Q: The target is bacterial thioredoxin: MANIIEANAATFDDLLTNDLPVVIDFWAPWCGPCRMLSPVVDEIAGELEGKIVVAKCNVDENQDLAMKYGVMSIPTIVMLKGGSEVMRSVGAVPKPKLKGDIEANL
The starting nanobody, numbered sequentially along its chain, is: QLQLVESGGGLVQAGGSMRLSCAASRNISNYIVGWHRQAPGKQRELVAKIEGGRTNYADSVKGRFTISRDNTKNTVYLQMNSLKVEDTAVYYCAALDGITTRLYWGQGTQVTVSS

Co-folded model of the target and the binder:
């Protein structure tokens, strides 16, 4: 089972200092497209376990973090390596596209 | 850009009523619109949403709060009845474009319910 981290003010420093790439799903519970993408993110987290860290950030609860990364649409996936953004994906995209974009930046 | 401005907040005694308004700078009839609240020391929570003709409510406000929309005024309302001290919070309006996935927030309006 993949361990998906809740990204918030308490956990974010650990995510930024992680040796593995970090994939963050910015989402909200009332967002239909976010609910469509969530199982795709879960599947990718399991398939790439050990190669990436996956976190989810509820933007209702973490507006400062969403603002910091310029997240103006949800869902938005932001991938970090060494604390620096290397990729982002906006919208509820198909699994092969999202997984391919992540793998291209490992 | 879509701008959202909340109004109607203030001080009210427990058991009282209050209506909040969320005025949009343009037509939002095709948006999902939610009222959220954030009490001191707590996380922001959705209390009501309207999507087309469908409404949904948090369990804590069912039967007391009613969300409605007037598309001719680009305004979404939250009618709050039988108010409790626990309803004290900053109330925020949010609108989500179901096509572009853009999410917009208002600046919030304070509601304070005194015992």
């Amino acid at each position: 089972m993949a361990n998906i981290i809740e990204a918030n003010a308490a956990t974010f420093d650990d995510l930024l200092t992680n040796d593995l790439p970090v994939v963050i799903d910015f989402w909200a519970p009332w967002c239909g497209p976010c609910r469509m993408l969530s199982p795709v993110v879960d599947e990718i987290a399991g398939e790439l376990e050990g190669k990436i860290v996956v976190a989810k950030c509820n933007v209702d609860e973490n507006q400062d973090l969403a603002m910091k990364y310029g997240v103006m649409s949800i869902p938005t996936i932001v991938m970090l390596k060494g604390g620096s953004e290397v990729m982002r994906s906006v919208g509820a995209v198909p699994k092969p596209k999202l997984k391919g974009d992540i793998e291209a930046n490992l | 850009q879509l701008q959202l401005v909340e109004s109607g907040g203030g001080l009210v005694q427990a058991g009282g009523s209050m209506r909040l308004s969320c005025a949009a700078s343009r037509n939002i009839s095709n948006y999902i619109v939610g009222w959220h609240r954030q009490a001191p020391g707590k996380q922001r929570e959705l209390v009501a949403k309207i999507e087309g003709g469908r409404t949904n409510y948090a369990d804590s406000v069912k039967g007391r709060f009613t969300i409605s929309r007037d598309n001719t005024k680009n305004t979404v309302y939250l009618q709050m009845n039988s108010l409790k001290v626990e309803d004290t919070a900053v109330y925020y309006c949010a609108a989500l474009d179901g096509i572009t996935t853009r999410l917009y927030w208002g600046q919030g309006t304070q509601v304070t319910v005194s015992s």

A: All structures and effects here come from computation, not from experiment.

Q: What does Leu103→Ile, in the binder's CDR3, do?

A: It is expected to reduce affinity, so leucine stays. Leu103 lies against the target's Trp30 and Ile74 and forms a backbone hydrogen bond with its Met72. The mutant cannot be placed reliably, perhaps because isoleucine, branching nearer the backbone, fits this spot poorly.

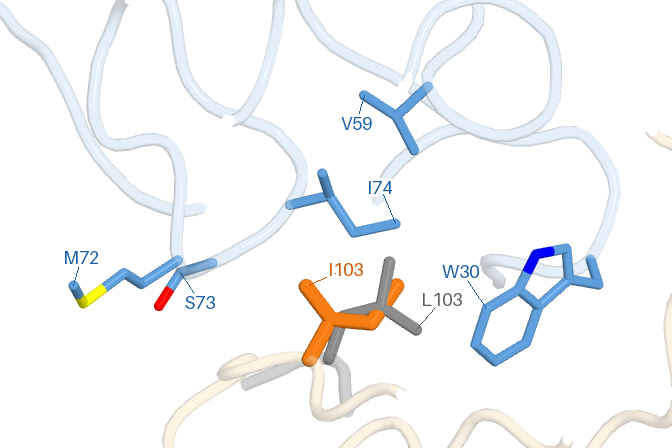
Leu103→Ile near target Trp30, Met72 and Ile74, with the old side chain gray, the new one orange and target residues blue. Only one of the repeated predictions is pictured each time, with dashes for its possible hydrogen bonds; the text follows the consensus of the predictions, so the two can differ.

Q: And Leu96→Tyr, also in CDR3?

A: The predicted effect is positive, and this becomes the working design. Leucine touches the target's Trp30 and Cys31. Tyrosine keeps those contacts, reaches target Pro33 and Ile74, and hydrogen-bonds to the Ile74 backbone. A longer, hydroxyl-tipped side chain apparently outweighs the loss of contact between binder Ile32 and His36 and target Trp30.

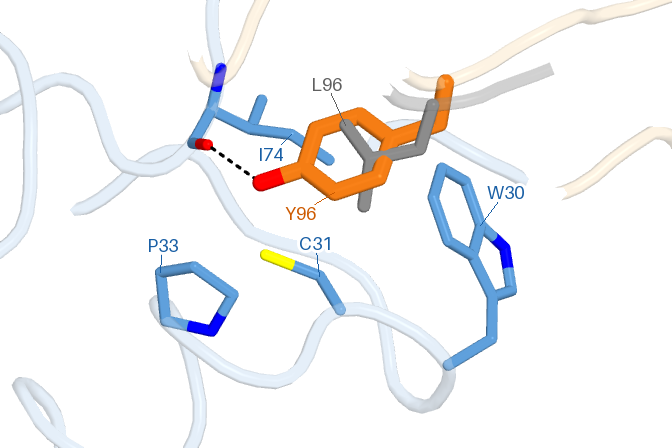
Leu96→Tyr with target Trp30, Cys31, Pro33 and Ile74.

Q: What about Thr101→Tyr in the same loop?

A: The modelled interaction gets stronger, and the change is kept. Both residues touch target Pro33 and pair with the backbone of target Ile74, but the ring also extends to the target's Val90 and Gly91, probably burying more nonpolar surface. Binder Ile32, His36 and Leu46 gain contact with target Trp30, while binder Lys49 loses it.

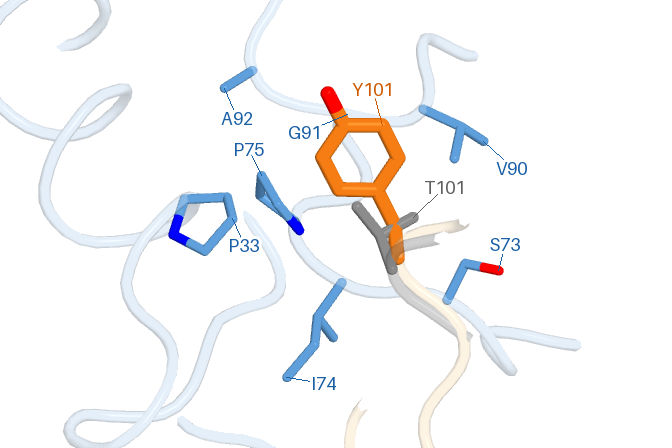
Thr101→Tyr with target Pro33, Ile74, Val90 and Gly91.

Q: How does Lys49→Asp in CDR2 fare?

A: It is predicted to be deleterious and is dropped. Lysine sits near the target's like-charged Arg35, so reversing the charge might seem helpful. But aspartate only grazes target Trp30, and binder Ile32 and Ala94 lose touch with that ring. A carboxylate may be a poor neighbour for it.

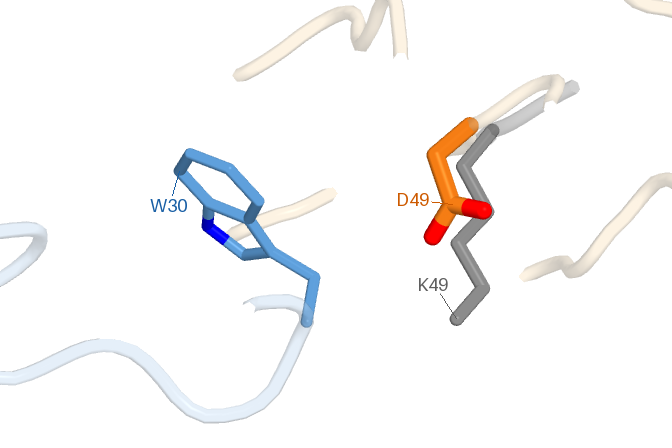
Lys49→Asp beside target Trp30.

Q: What happens with Tyr96→Phe + Thr100→Val, both in CDR3?

A: This mutant is much less likely to bind, by the model, and neither change is kept. It has no dependable bound structure. Phenylalanine lacks the hydroxyl that presumably bonds to the target's Ile74 backbone, whereas Thr100 merely brushes target Ser73. That makes position 96 the likelier cause, though the pair cannot be separated.

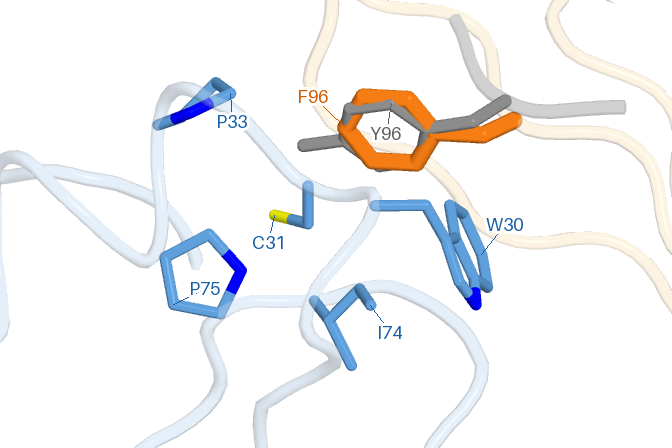
Tyr96→Phe with target Trp30, Cys31, Pro33 and Ile74.

Q: And Tyr101→Trp + Leu103→Arg?

A: The predicted effect is strongly negative, so the working design stands. No trustworthy complex emerges. Tryptophan may be too bulky for tyrosine's place by target Pro33, Val90 and Gly91, and arginine brings charge to where leucine meets the target's nonpolar Trp30 and Ile74. Either could be responsible.

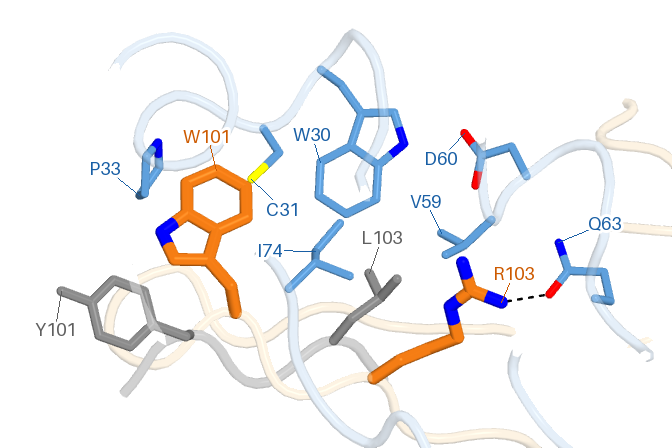
Tyr101→Trp + Leu103→Arg with target Trp30, Pro33, Asp60 and Ile74.

Q: What does the reversal Tyr96→Leu do at this stage?

A: The modelled interaction gets much weaker, and tyrosine stays. Leucine still touches the target's Trp30, Cys31 and Ile74, but gives up Pro33 and the hydrogen bond to the Ile74 backbone. Those seem to be what tyrosine adds.

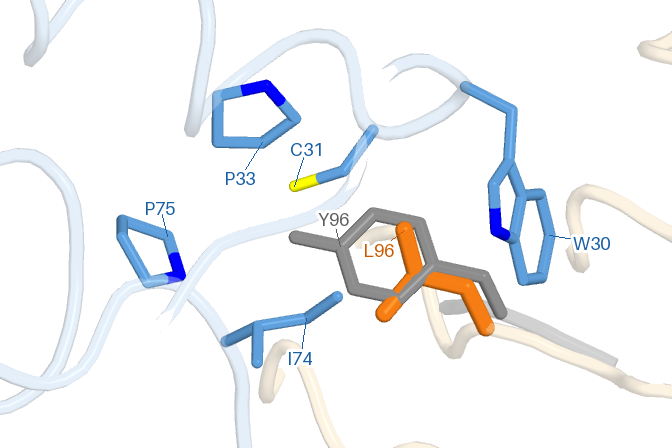
Tyr96→Leu with target Trp30, Cys31, Pro33 and Ile74.

Q: How about Tyr101→Glu?

A: It is expected to reduce affinity sharply and is discarded. The model cannot settle on a binding arrangement. A flexible, charged side chain is probably a poor substitute for a ring resting on the target's nonpolar Pro33, Val90 and Gly91.

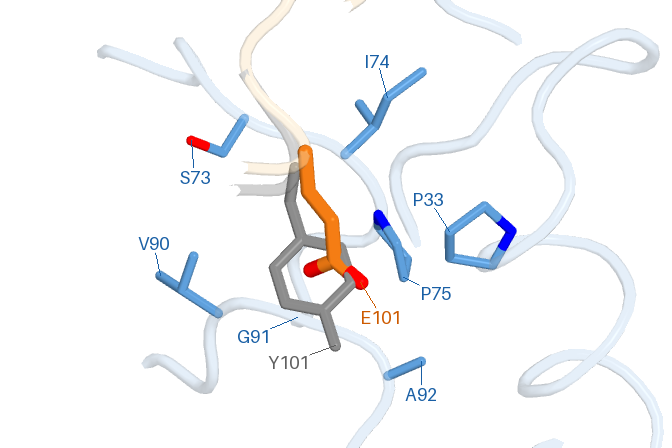
Tyr101→Glu with target Pro33, Ile74, Val90 and Gly91.

Q: And a nonpolar residue there, Tyr101→Ile?

A: That is predicted to be strongly deleterious too, so Tyr101 remains. Again the placement is uncertain. Hydrophobicity alone seems insufficient: isoleucine is short and branched, like the original threonine, and may not span from target Pro33 to Val90 and Gly91.

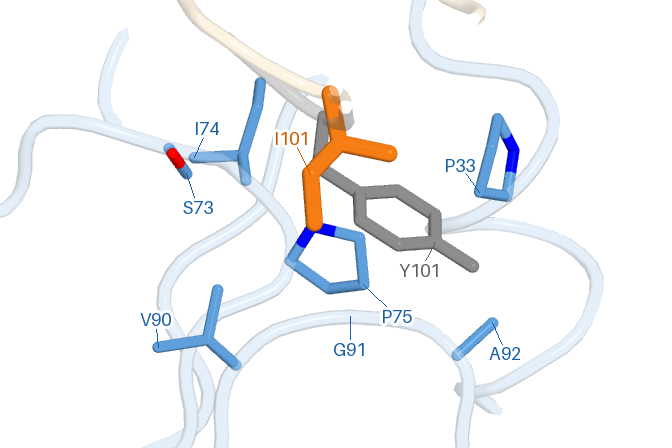
Tyr101→Ile with target Pro33, Ile74, Val90 and Gly91.

Q: What does Tyr96→Ile give?

A: A mutant far less likely to bind, by the model, which is set aside. Isoleucine retains the target's Trp30 and Cys31 but loses Pro33 and Ile74, hydrogen bond included. Like leucine, it appears to lack the reach and polar tip this site favors.

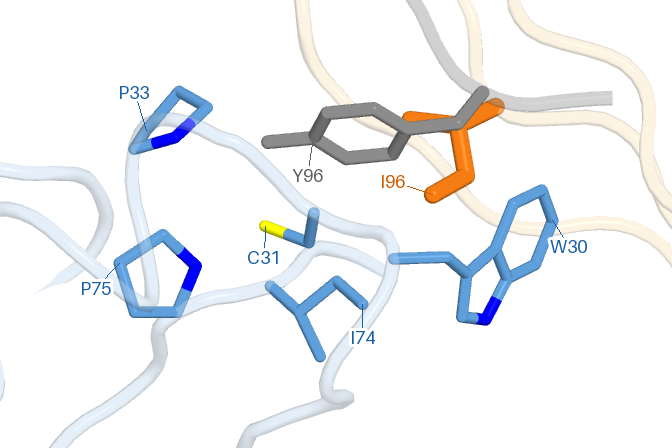
Tyr96→Ile with target Trp30, Cys31, Pro33 and Ile74.

Q: What about Ala94→Glu + Thr100→Leu in CDR3?

A: The predicted effect is negative, and both are dropped. Glutamate touches target Trp30 as alanine does, but sits near target Asp60, where repulsion is plausible. Leucine, like threonine, only skims target Ser73. Other contacts shift too: binder Arg44 gains a hydrogen bond to target Gln63, while binder Ile32 and His36 leave Trp30. Neither change can be blamed alone.

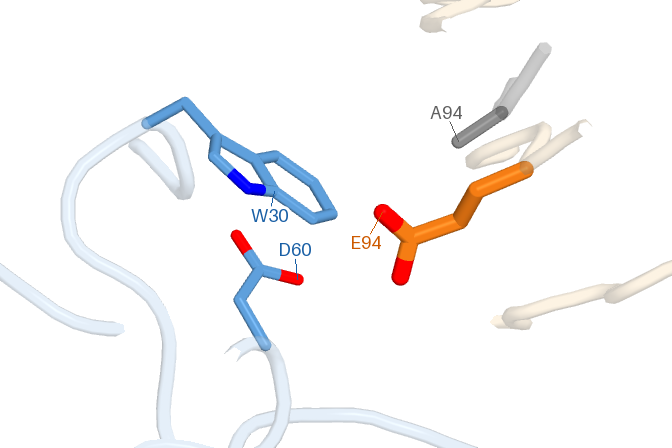
Ala94→Glu with target Trp30 and Asp60.

Q: And Lys49→Thr + Leu103→Phe?

A: The modelled interaction gets far weaker, leaving the working design as it is. There is no reliable structure to inspect. Threonine removes the charge near target Arg35, while phenylalanine may crowd leucine's niche by target Trp30 and Ile74. That would fit the other position 103 mutants, but the change is not isolated here.

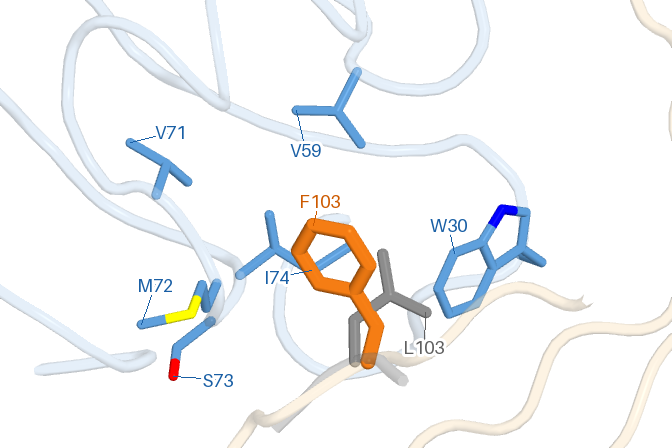
Leu103→Phe with target Trp30, Val59, Met72 and Ile74.

Q: How does Ile32→Val + Asn56→Asp, in CDR1 and CDR2, turn out?

A: It is expected to enhance affinity, and both changes enter the working design. The smaller valine touches target Trp30 just as isoleucine does, and neither residue at binder position 56 has a lasting target contact. The contacts do not explain this gain.

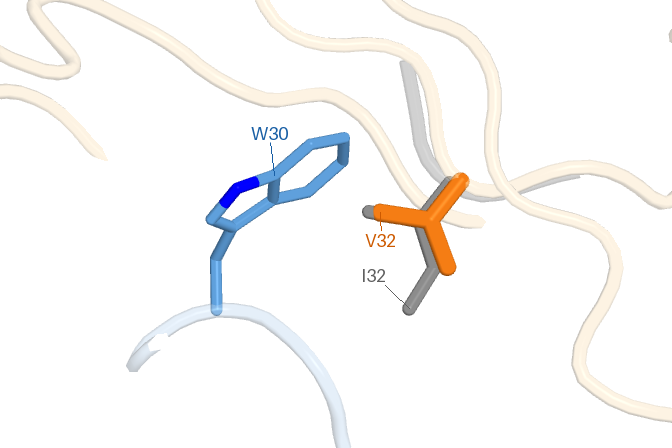
Ile32→Val beside target Trp30.

Q: What does Lys49→Asp do in this background?

A: It is again predicted to be deleterious, so lysine stays. Aspartate removes the like-charge pairing with target Arg35 but hardly reaches target Trp30, and this time binder Tyr101 loses contact with target Val90. An acid here may unsettle the surrounding fit.

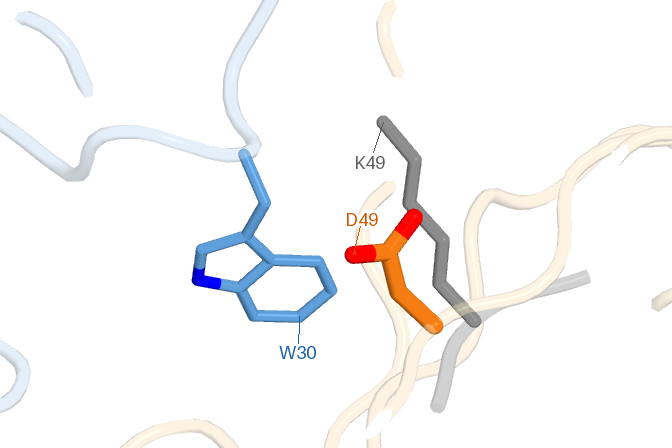
Lys49→Asp next to target Trp30.

Q: And Ser29→Ile + Ala94→Phe, in CDR1 and CDR3?

A: The pair is predicted to be beneficial and is carried forward. Binder position 29 has no stable target contact either way, while Phe94 offers target Trp30 a ring in place of a methyl group. Binder Val32 loses Trp30, but in the framework Gln38 gains a hydrogen bond to target Gln63, and Arg44 bonds to the target's Val59 backbone and touches its Asp60. Aromatic packing is a plausible cause, though neither change is tested alone.

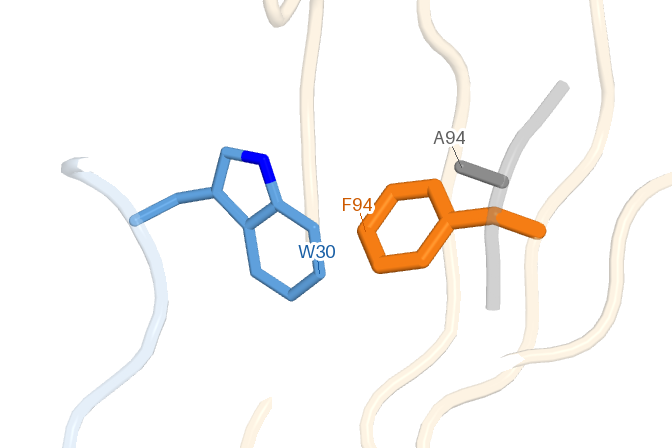
Ala94→Phe beside target Trp30.

Q: What about Lys49→Ile?

A: It is predicted to be neutral, and the working design keeps lysine. Isoleucine rests against target Trp30, which lysine now only grazes, and binder Val32 regains that ring. However, binder His36 loses Trp30 and binder Gln38 loses its bond to target Gln63, so gains and losses may cancel. The positive charge seems dispensable.

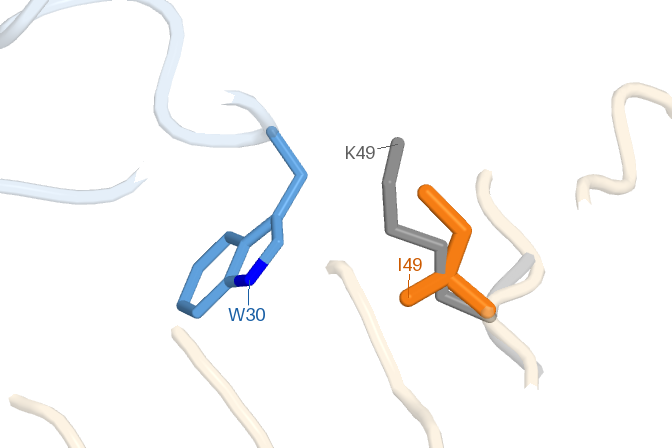
Lys49→Ile beside target Trp30, with the old binder laid onto the new pose.

Q: Which design comes out best overall?

A: The one with Ser29→Ile + Ile32→Val + Asn56→Asp + Ala94→Phe + Leu96→Tyr + Thr101→Tyr, which by the model is far more likely to bind than the start. Its sequence is: QLQLVESGGGLVQAGGSMRLSCAASRNIINYVVGWHRQAPGKQRELVAKIEGGRTDYADSVKGRFTISRDNTKNTVYLQMNSLKVEDTAVYYCFAYDGITYRLYWGQGTQVTVSS

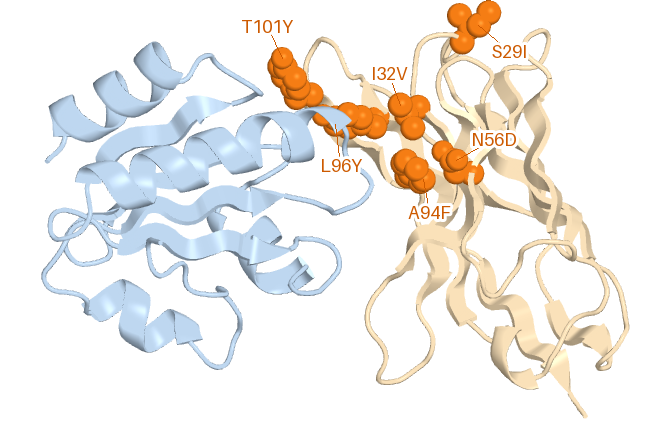
The whole final complex, with the target pale blue, the binder pale orange and side chains that differ from the start as orange spheres.

Q: What does this target want from a binder?

A: The predictions favor surrounding the target's Trp30 with aromatic and aliphatic side chains, here binder His36, Leu46, Phe94, Tyr96 and Leu103, although support for Phe94 comes only from a paired change. They also favor hydrogen bonds to the target's backbone, made by binder Tyr96 and Tyr101 at Ile74, and by binder Arg102 and Leu103 at Met72. The framework's Gln38, Gln43 and Arg44 meet the largely polar stretch from target Val59 to Gln63, with Arg44 forming a salt bridge to target Asp60.

Among the binder residues tried, the model prefers tyrosine at 96, apparently for its reach and hydroxyl, tyrosine at 101 to cover target Pro33, Val90 and Gly91, and leucine at 103, where even its isomer fares worse. It argues against aliphatic replacements for either tyrosine, and against acids at binder positions 49 and 101 and probably at 94, beside the target's Asp60.